Researcher: The target is a ketosteroid isomerase homolog from Rheinheimera: MTTKQVCQPAESPLWQGEFSEQDKHDIEQLRAGQAAAIVAGDASAYAELCSDDIQLLIPSKELVSGKTAFLQVEQALFRSASFTGFEKQPALVVRSGDLAYEVGVQQVQIKNQADAAGVYAARQKYTHIFRCTRQGWRFAVLMSNPNE

The starting design is a 74-residue minibinder: SRLKRLKLKAMKLIGEDPEEIRKVQEKDLDEQDIAHLFITGDLAQKLYEASKKNPEVKAIFEDLKRKVANAMAH

In silico complex, binder last:
Amino acid sequence: MTTKQVCQPAESPLWQGEFSEQDKHDIEQLRAGQAAAIVAGDASAYAELCSDDIQLLIPSKELVSGKTAFLQVEQALFRSASFTGFEKQPALVVRSGDLAYEVGVQQVQIKNQADAAGVYAARQKYTHIFRCTRQGWRFAVLMSNPNE
Amino acid sequence: SRLKRLKLKAMKLIGEDPEEIRKVQEKDLDEQDIAHLFITGDLAQKLYEASKKNPEVKAIFEDLKRKVANAMAH
């Protein structure tokens, strides 16, 4: 069995380019931190995972540029909604120099305060770009769109 | 917006107050604002109750929930 035959689409993405084991670990930690910040509703923790020039691209919204604007947008979001789940299934991560892009599918769950409505859930396709900085890997671009 | 149109369709289908429907039609809200108002208002409960006996309402309600989640997720 070759490492190329270790196609574990549910648990591991395909990594292409010069990723050390530490790089893979750090990017995995970044994903875990993202999920934790979202579920905690912690906009400051989320912003700390981002580069200063973070770009947030969301359908039907103006481009959000920079950590200050990102923090304000995420603070407003977390005041208005309680996320009970956020999971990613990365499929492919490709590195070129100090940039890497990841594509995959993510699921989000939001708690509804009305008992009868239950939990709101959606699946999204995403492309997230990482920048390797002196302080470690950071999100540089967050872009997603509805799967439906 | 598609979420606005779907919300209006749902309101009309369950016979919501025409004045409330007009208020939604006239407001220029983005999809996140519409989603927030849906999460915090009483329309979801009304749609849930109506969906028990009306498959068309049930289908629209499920679609609304998905679109609301997409509008709120980053």
């Amino acid at each position: 069995m070759t490492t190329k035959q270790v196609c574990q689409p549910a648990e591991s993405p395909l990594w292409q380019g010069e990723f050390s084991e530490q790089d893979k670990h750090d990017i995995e930690q970044l994903r875990a931190g993202q999920a934790a910040a979202i579920v905690a509703g912690d906009a400051s923790a989320y912003a700390e995972l981002c580069s200063d020039d973070i770009q947030l691209l969301i359908p039907s919204k103006e481009l959000v540029s920079g950590k200050t604007a990102f923090l304000q947008v995420e603070q407003a979001l977390f005041r208005s909604a309680s996320f009970t789940g956020f999971e990613k299934q990365p499929a492919l991560v490709v590195r070129s120099g100090d940039l890497a892009y990841e594509v995959g599918v993510q699921q989000v769950q939001i708690k509804n305060q009305a008992d009868a409505a239950g939990v709101y859930a959606a699946r999204q396709k995403y492309t997230h770009i990482f920048r390797c900085t002196r302080q470690g890997w950071r999100f540089a671009v967050l872009m997603s769109n509805p799967n439906e | 917006s598609r979420l606005k149109r779907l919300k209006l369709k749902a309101m009309k289908l369950i016979g919501e107050d025409p004045e409330e429907i007009r208020k939604v039609q006239e407001k220029d809200l983005d999809e996140q604002d519409i989603a927030h108002l849906f999460i915090t208002g009483d329309l979801a409960q009304k749609l849930y109750e109506a969906s028990k006996k009306n498959p068309e309402v049930k289908a629209i309600f499920e679609d609304l929930k998905r679109k609301v989640a997409n509008a709120m997720a980053h």

Where does it sit?

Modeller: The binder's third and fifth helices gather around target Y120, and its tail reaches target L56, I58, L77 and V108. Its fourth helix faces the target loop around A116. Every structure and outcome here comes from computation, with nothing measured.

Researcher: The first trial changes the binder with H36Y, I39N, V68I and A73L. H36 rests on target S80, I39 and V68 on Y120, and the tail's A73 on V108.

Modeller: The set is predicted to be very helpful and becomes the incumbent, the design to beat. Y36 and I68 keep the old partners. N39 hydrogen-bonds to target N112, Y120 and the backbones of S80 and Q113, while L73 reaches I58, P59, Q124 and S144 through P146. Polar pairing and fuller packing probably contribute, though no change is isolated.

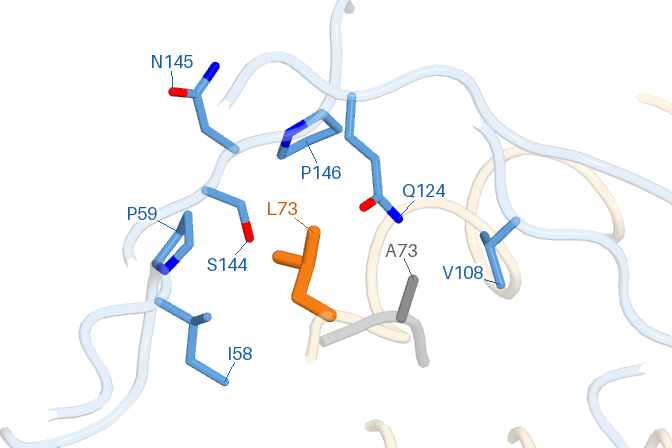
A73L near target I58, Q124 and P146, with the old side chain gray, the new one orange and target residues blue. Each close-up shows one of several predicted models, with close polar atoms joined by dashes; the description keeps to bonds found in a majority of the models.

Researcher: Next are A35G and N70D. A35, in the third helix, grazes target S80. N70, in the fifth, touches P146 and hydrogen-bonds to E148.

Modeller: These are predicted to be very harmful, leaving no reliable binding pose. Aspartate may repel target E148, and glycine may loosen the helix.

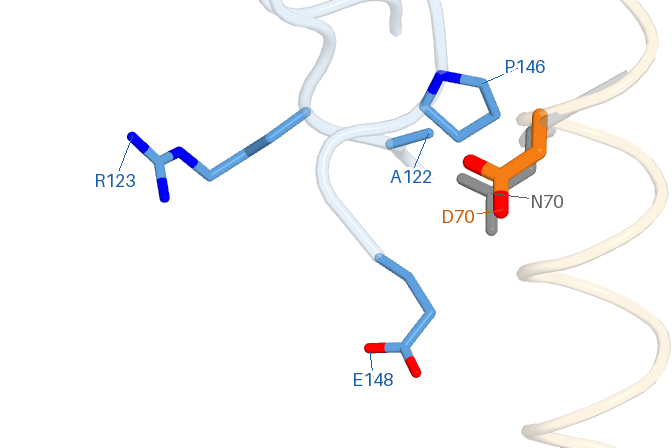
N70D near target P146 and E148.

Researcher: What about I68L, A69M, N70H and L73E? I68 lies against target Y120, A69 against Y120 through A122, N70 by P146 and E148, and L73 among I58, P59 and their neighbours.

Modeller: The group is predicted to be strongly harmful, and the binder cannot be placed with confidence. Methionine may crowd alanine's space, or glutamate may bring charge into a partly nonpolar pocket.

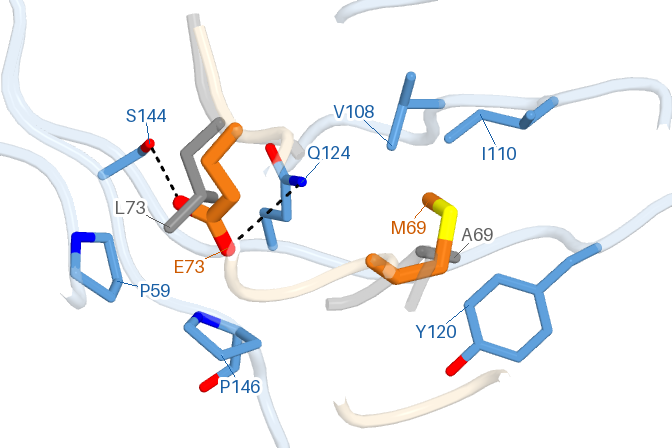
L73E and A69M with target P59, Y120, Q124 and P146.

Researcher: Now Y36K and I68Q, where Y36 touches target S80 and I68 touches Y120.

Modeller: A very harmful pair, by prediction, with no dependable complex. Glutamine probably covers the target's tyrosine ring poorly, and lysine might be unwelcome near target R79.

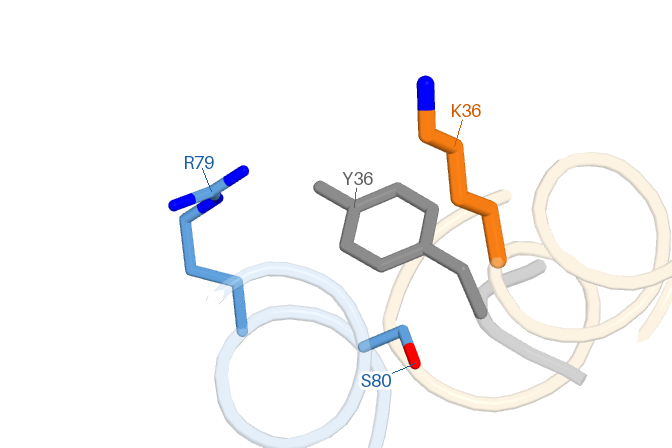
Y36K beside target R79 and S80.

Researcher: And Y48E with F61L? Y48, in the fourth helix, meets target A116, and F61, in the fifth, meets A117.

Modeller: This trial is predicted to be harmful. E48 lands near the like charge of target D115, L61 finds no lasting partner, and binder N39 loses its bond to target N112. Repulsion and lost packing are both plausible causes.

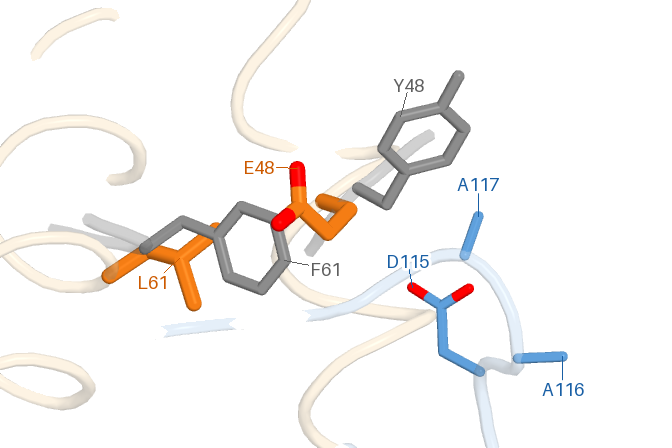
Y48E and F61L facing target D115, A116 and A117.

Researcher: Take F38Y, A44I, Y48F and R66I. F38 contacts target Y120 and makes a backbone hydrogen bond with N112. A44 skims N112 and A117, Y48 touches A116, and R66 forms a salt bridge with E148.

Modeller: Together they are predicted to be severely harmful. No trustworthy pose remains to show why, but isoleucine at 66 cannot form that salt bridge, and the added bulk at 38 and 44 may not fit.

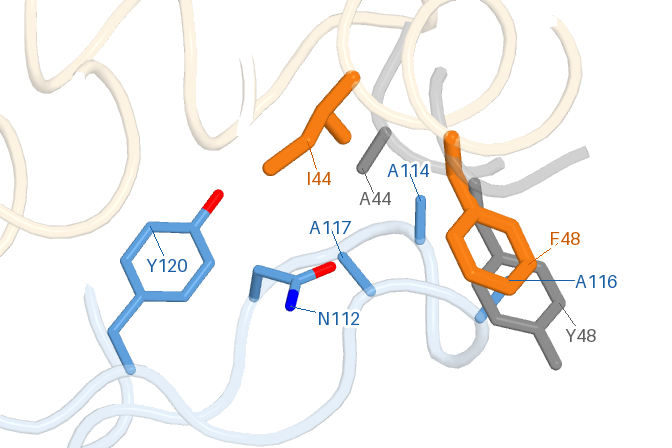
A44I and Y48F near target N112, A116 and A117.

Researcher: How do Q45R and K65M fare? Q45, in the fourth helix, brushes target A114 and A116, while K65, in the fifth, lies along Y120.

Modeller: They are predicted to be very harmful, and the placement becomes uncertain. Methionine could in principle cover a ring as lysine's stem does, so the old contacts offer little explanation.

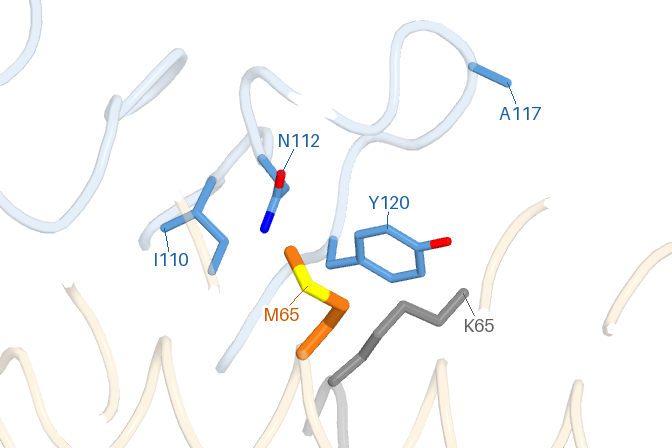
K65M near target A117 and Y120.

Researcher: Then A35N and Q45M. A35 only just reaches target S80, and Q45 is equally marginal at A114 and A116.

Modeller: Again the prediction is strongly harmful, without a credible pose. Such light contacts do not explain it, although asparagine suits a helix less well than alanine.

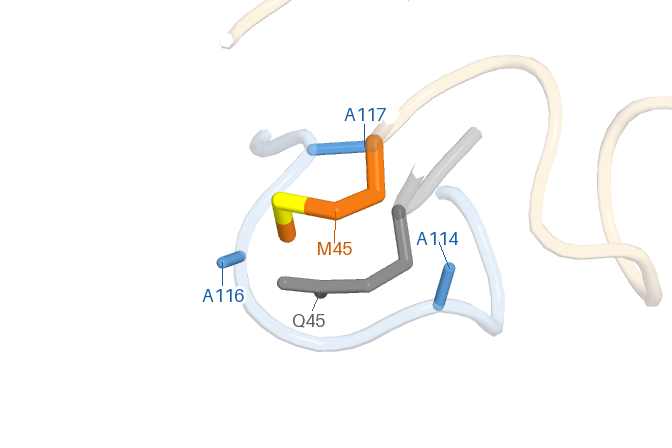
Q45M beside target A114, A116 and A117.

Researcher: Consider N39R and H74F. N39 bonds to target S80, N112, Q113 and Y120. The binder's terminal H74 nestles among target I38, Y46, L77, F78 and F83, hydrogen-bonding to Y46 and E74.

Modeller: The pair is predicted to be very harmful, and no arrangement is convincing. Arginine is probably too long for asparagine's network, and a phenyl ring cannot replace histidine's hydrogen bonding.

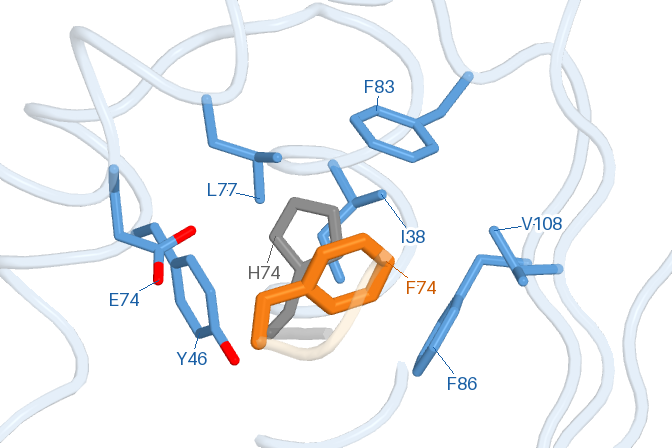
H74F among target I38, Y46, E74, L77 and F83.

Researcher: What of K65R with N70D? K65 leans on target Y120, and N70 touches P146 and bonds to E148.

Modeller: Strongly harmful is the prediction, with the pose unresolved. Both trials containing D70 fare this way, which fits repulsion from target E148, but each includes another change.

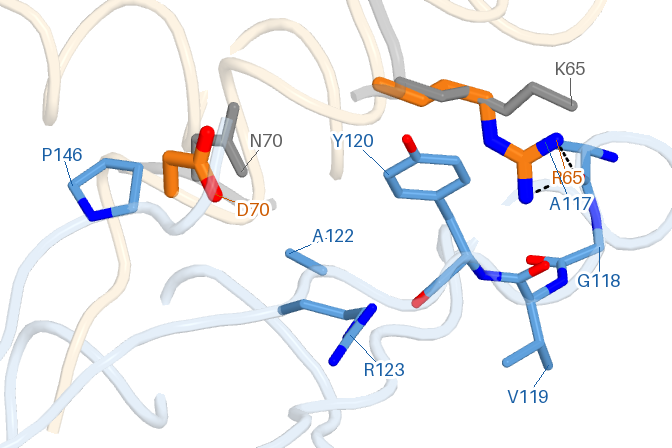
K65R and N70D with target Y120, A122 and P146.

Researcher: Next come T40Y and Y48R. T40, in the third helix, hardly reaches target Q113, and Y48 sits against A116.

Modeller: These are predicted to be very helpful and give a new incumbent. Y40 settles against target Q113. R48 forms a salt bridge with D115 and a hydrogen bond to the backbone of A117. Binder N39 loses target N112 but gains a backbone bond with A114. Charge pairing would fit the earlier result with E48, though Y40 may share the credit.

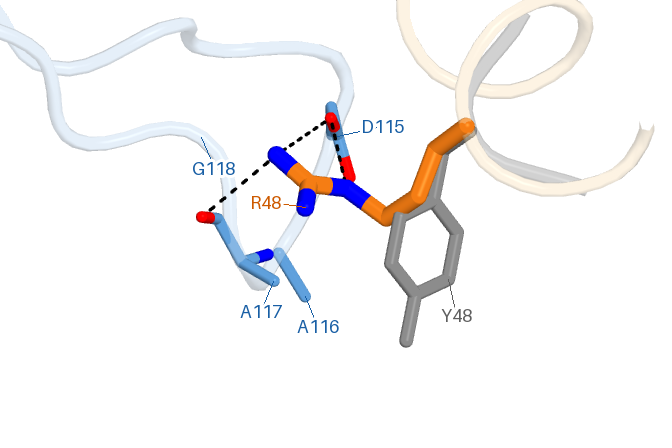
Y48R beside target D115 and A117.

Researcher: Now G41T and H74A. G41, in a loop, grazes target N112 and A114. H74 lies among target I38, Y46, L77, F78 and F83 and bonds to Y46 and E74.

Modeller: They are predicted to be harmful, so the incumbent stays. T41 only brushes target A114. A74 moves toward I58, L142 and M143, with backbone bonds to Q106 and H128, and binder M72 loses target I110. Alanine probably cannot hold the tail where histidine does.

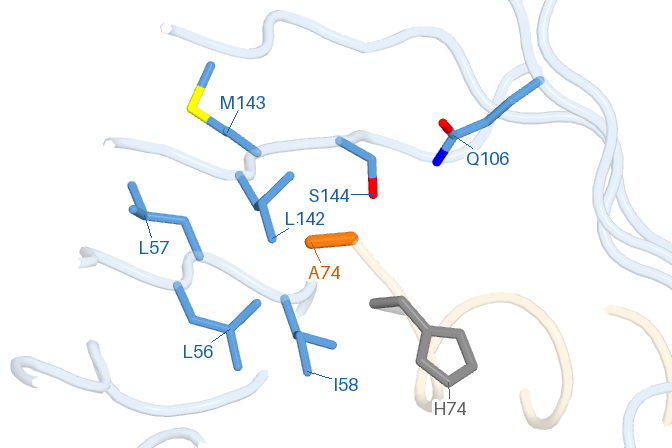
H74A near target I58, Q106, L142 and M143.

Researcher: What about K7F and Y36H? K7, in the first helix, has no stable target contact, and Y36 rests on target S80.

Modeller: The pair is predicted to be helpful and becomes the incumbent. The restored H36 keeps target S80 and hydrogen-bonds to the backbone of R79. Binder Q32 and Y40 also engage S80, while L73 leaves target I58 and P59. Histidine's short reach may suit this edge. F7 stays off the interface, so contacts cannot explain any part it plays.

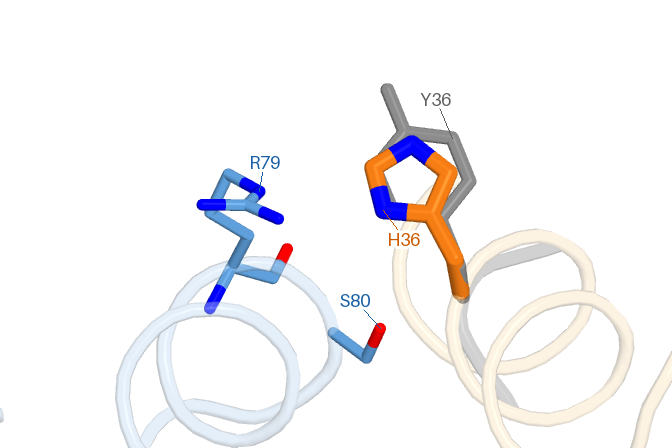
Y36H beside target R79 and S80.

Researcher: Then A35K and N39H. A35 skims target S80, while N39 bonds to Y120 and the backbones of S80, Q113 and A114.

Modeller: This combination is predicted to be very harmful, yielding no reliable complex. Histidine, like arginine, may miss the geometry of asparagine's amide, though lysine could also be responsible.

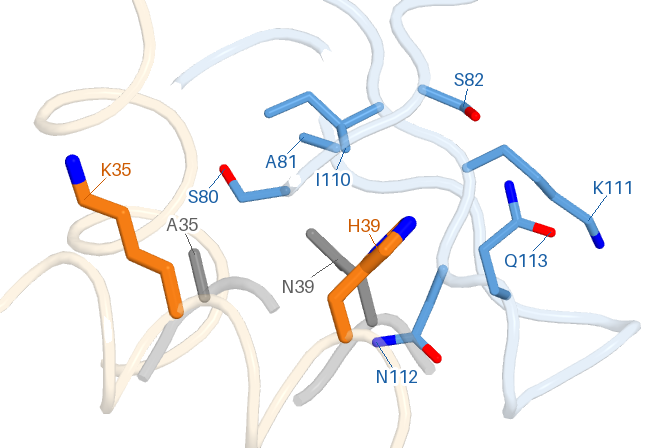
N39H and A35K near target S80, N112 and Q113.

Researcher: And A35L with R48Q? A35 lightly meets target S80, and R48 holds D115 and the backbone of A117.

Modeller: The prediction is strongly harmful. L35 only grazes target L77 and S80, Q48 has no persistent contact, and binder A44 loses target D115. The missing salt bridge is a likely reason, although every trial altering A35 also fares poorly.

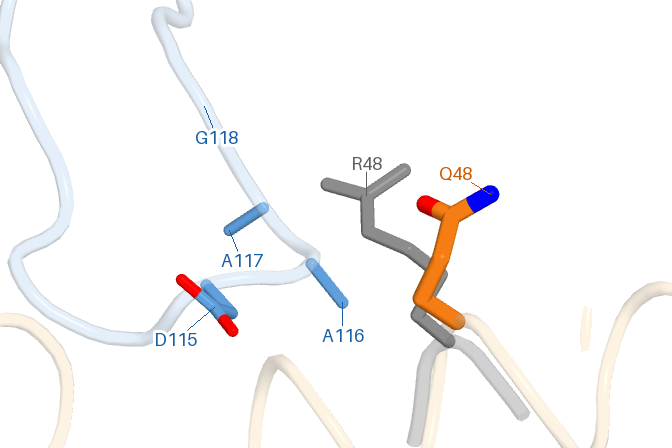
R48Q facing target D115 and A117.

Researcher: Take F38S and L73F. F38 lies against target Y120 and has a backbone bond with N112. L73 now rests on Q106 through V108, A122 and Q124.

Modeller: They are predicted to be very harmful, and the binder shifts. S38 has no steady partner, while F73 reaches toward target I38, F83 and F86. Binder Q32, H36 and N39 lose their bonds to target R79 and S80. Removing one ring and adding another may unseat the third helix.

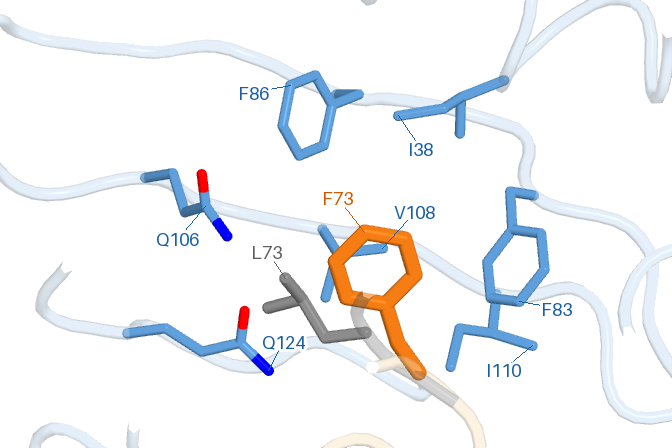
L73F among target I38, F83, F86 and V108.

Researcher: What about E31V, A44V, I68V and M72T? E31, in the third helix, brushes target S60 and K61. A44 touches D115, I68 touches Y120, and M72, in the fifth helix, lies among L77, A81, F83 and I110.

Modeller: The set is predicted to be severely harmful. V31 loses contact, V44 meets target N112, V68 scarcely reaches Y120, and T72 keeps only L77 and F83. Binder R48 loses its bond to target A117. The shorter side chains at 68 and 72 probably leave nonpolar surface uncovered.

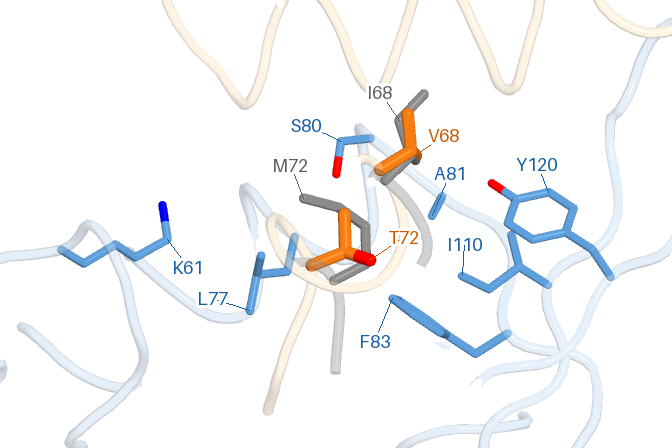
M72T and I68V with target L77, F83, I110 and Y120.

Researcher: Which design is best overall?

Modeller: The incumbent carrying K7F, I39N, T40Y, Y48R, V68I and A73L, with H36 restored. It is predicted to bind far better than the start, through a confidently modelled interface: SRLKRLFLKAMKLIGEDPEEIRKVQEKDLDEQDIAHLFNYGDLAQKLREASKKNPEVKAIFEDLKRKIANAMLH

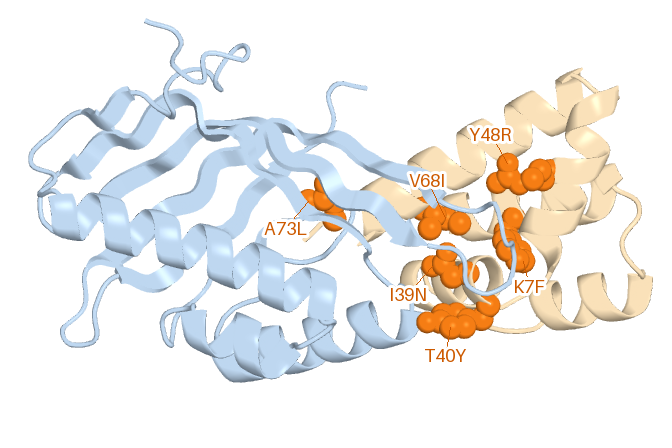
The final complex, with the target pale blue, the binder pale orange and side chains that differ from the start as orange spheres.

Researcher: What does this target want from a binder?

Modeller: The predictions favor close packing around target Y120, from binder F38, K65, I68 and a small A69. They favor a long nonpolar residue at binder 72 for target L77, F83 and I110, leucine at 73, and histidine at 74, which combines packing with a hydrogen bond to target E74.

Around that core, they favor asparagine at binder 39 bridging target S80 and Y120, histidine at 36 for the backbone of target R79, and tyrosine at 40 against target Q113. Arginine at binder 48 complements target D115, and neutral asparagine at 70 suits target E148.

They disfavor acids at binder 48 and 70, larger residues at 39, smaller ones at 38, 68, 72 and 74, and replacing A35. Every trial combines changes, so these preferences for single positions remain inferences.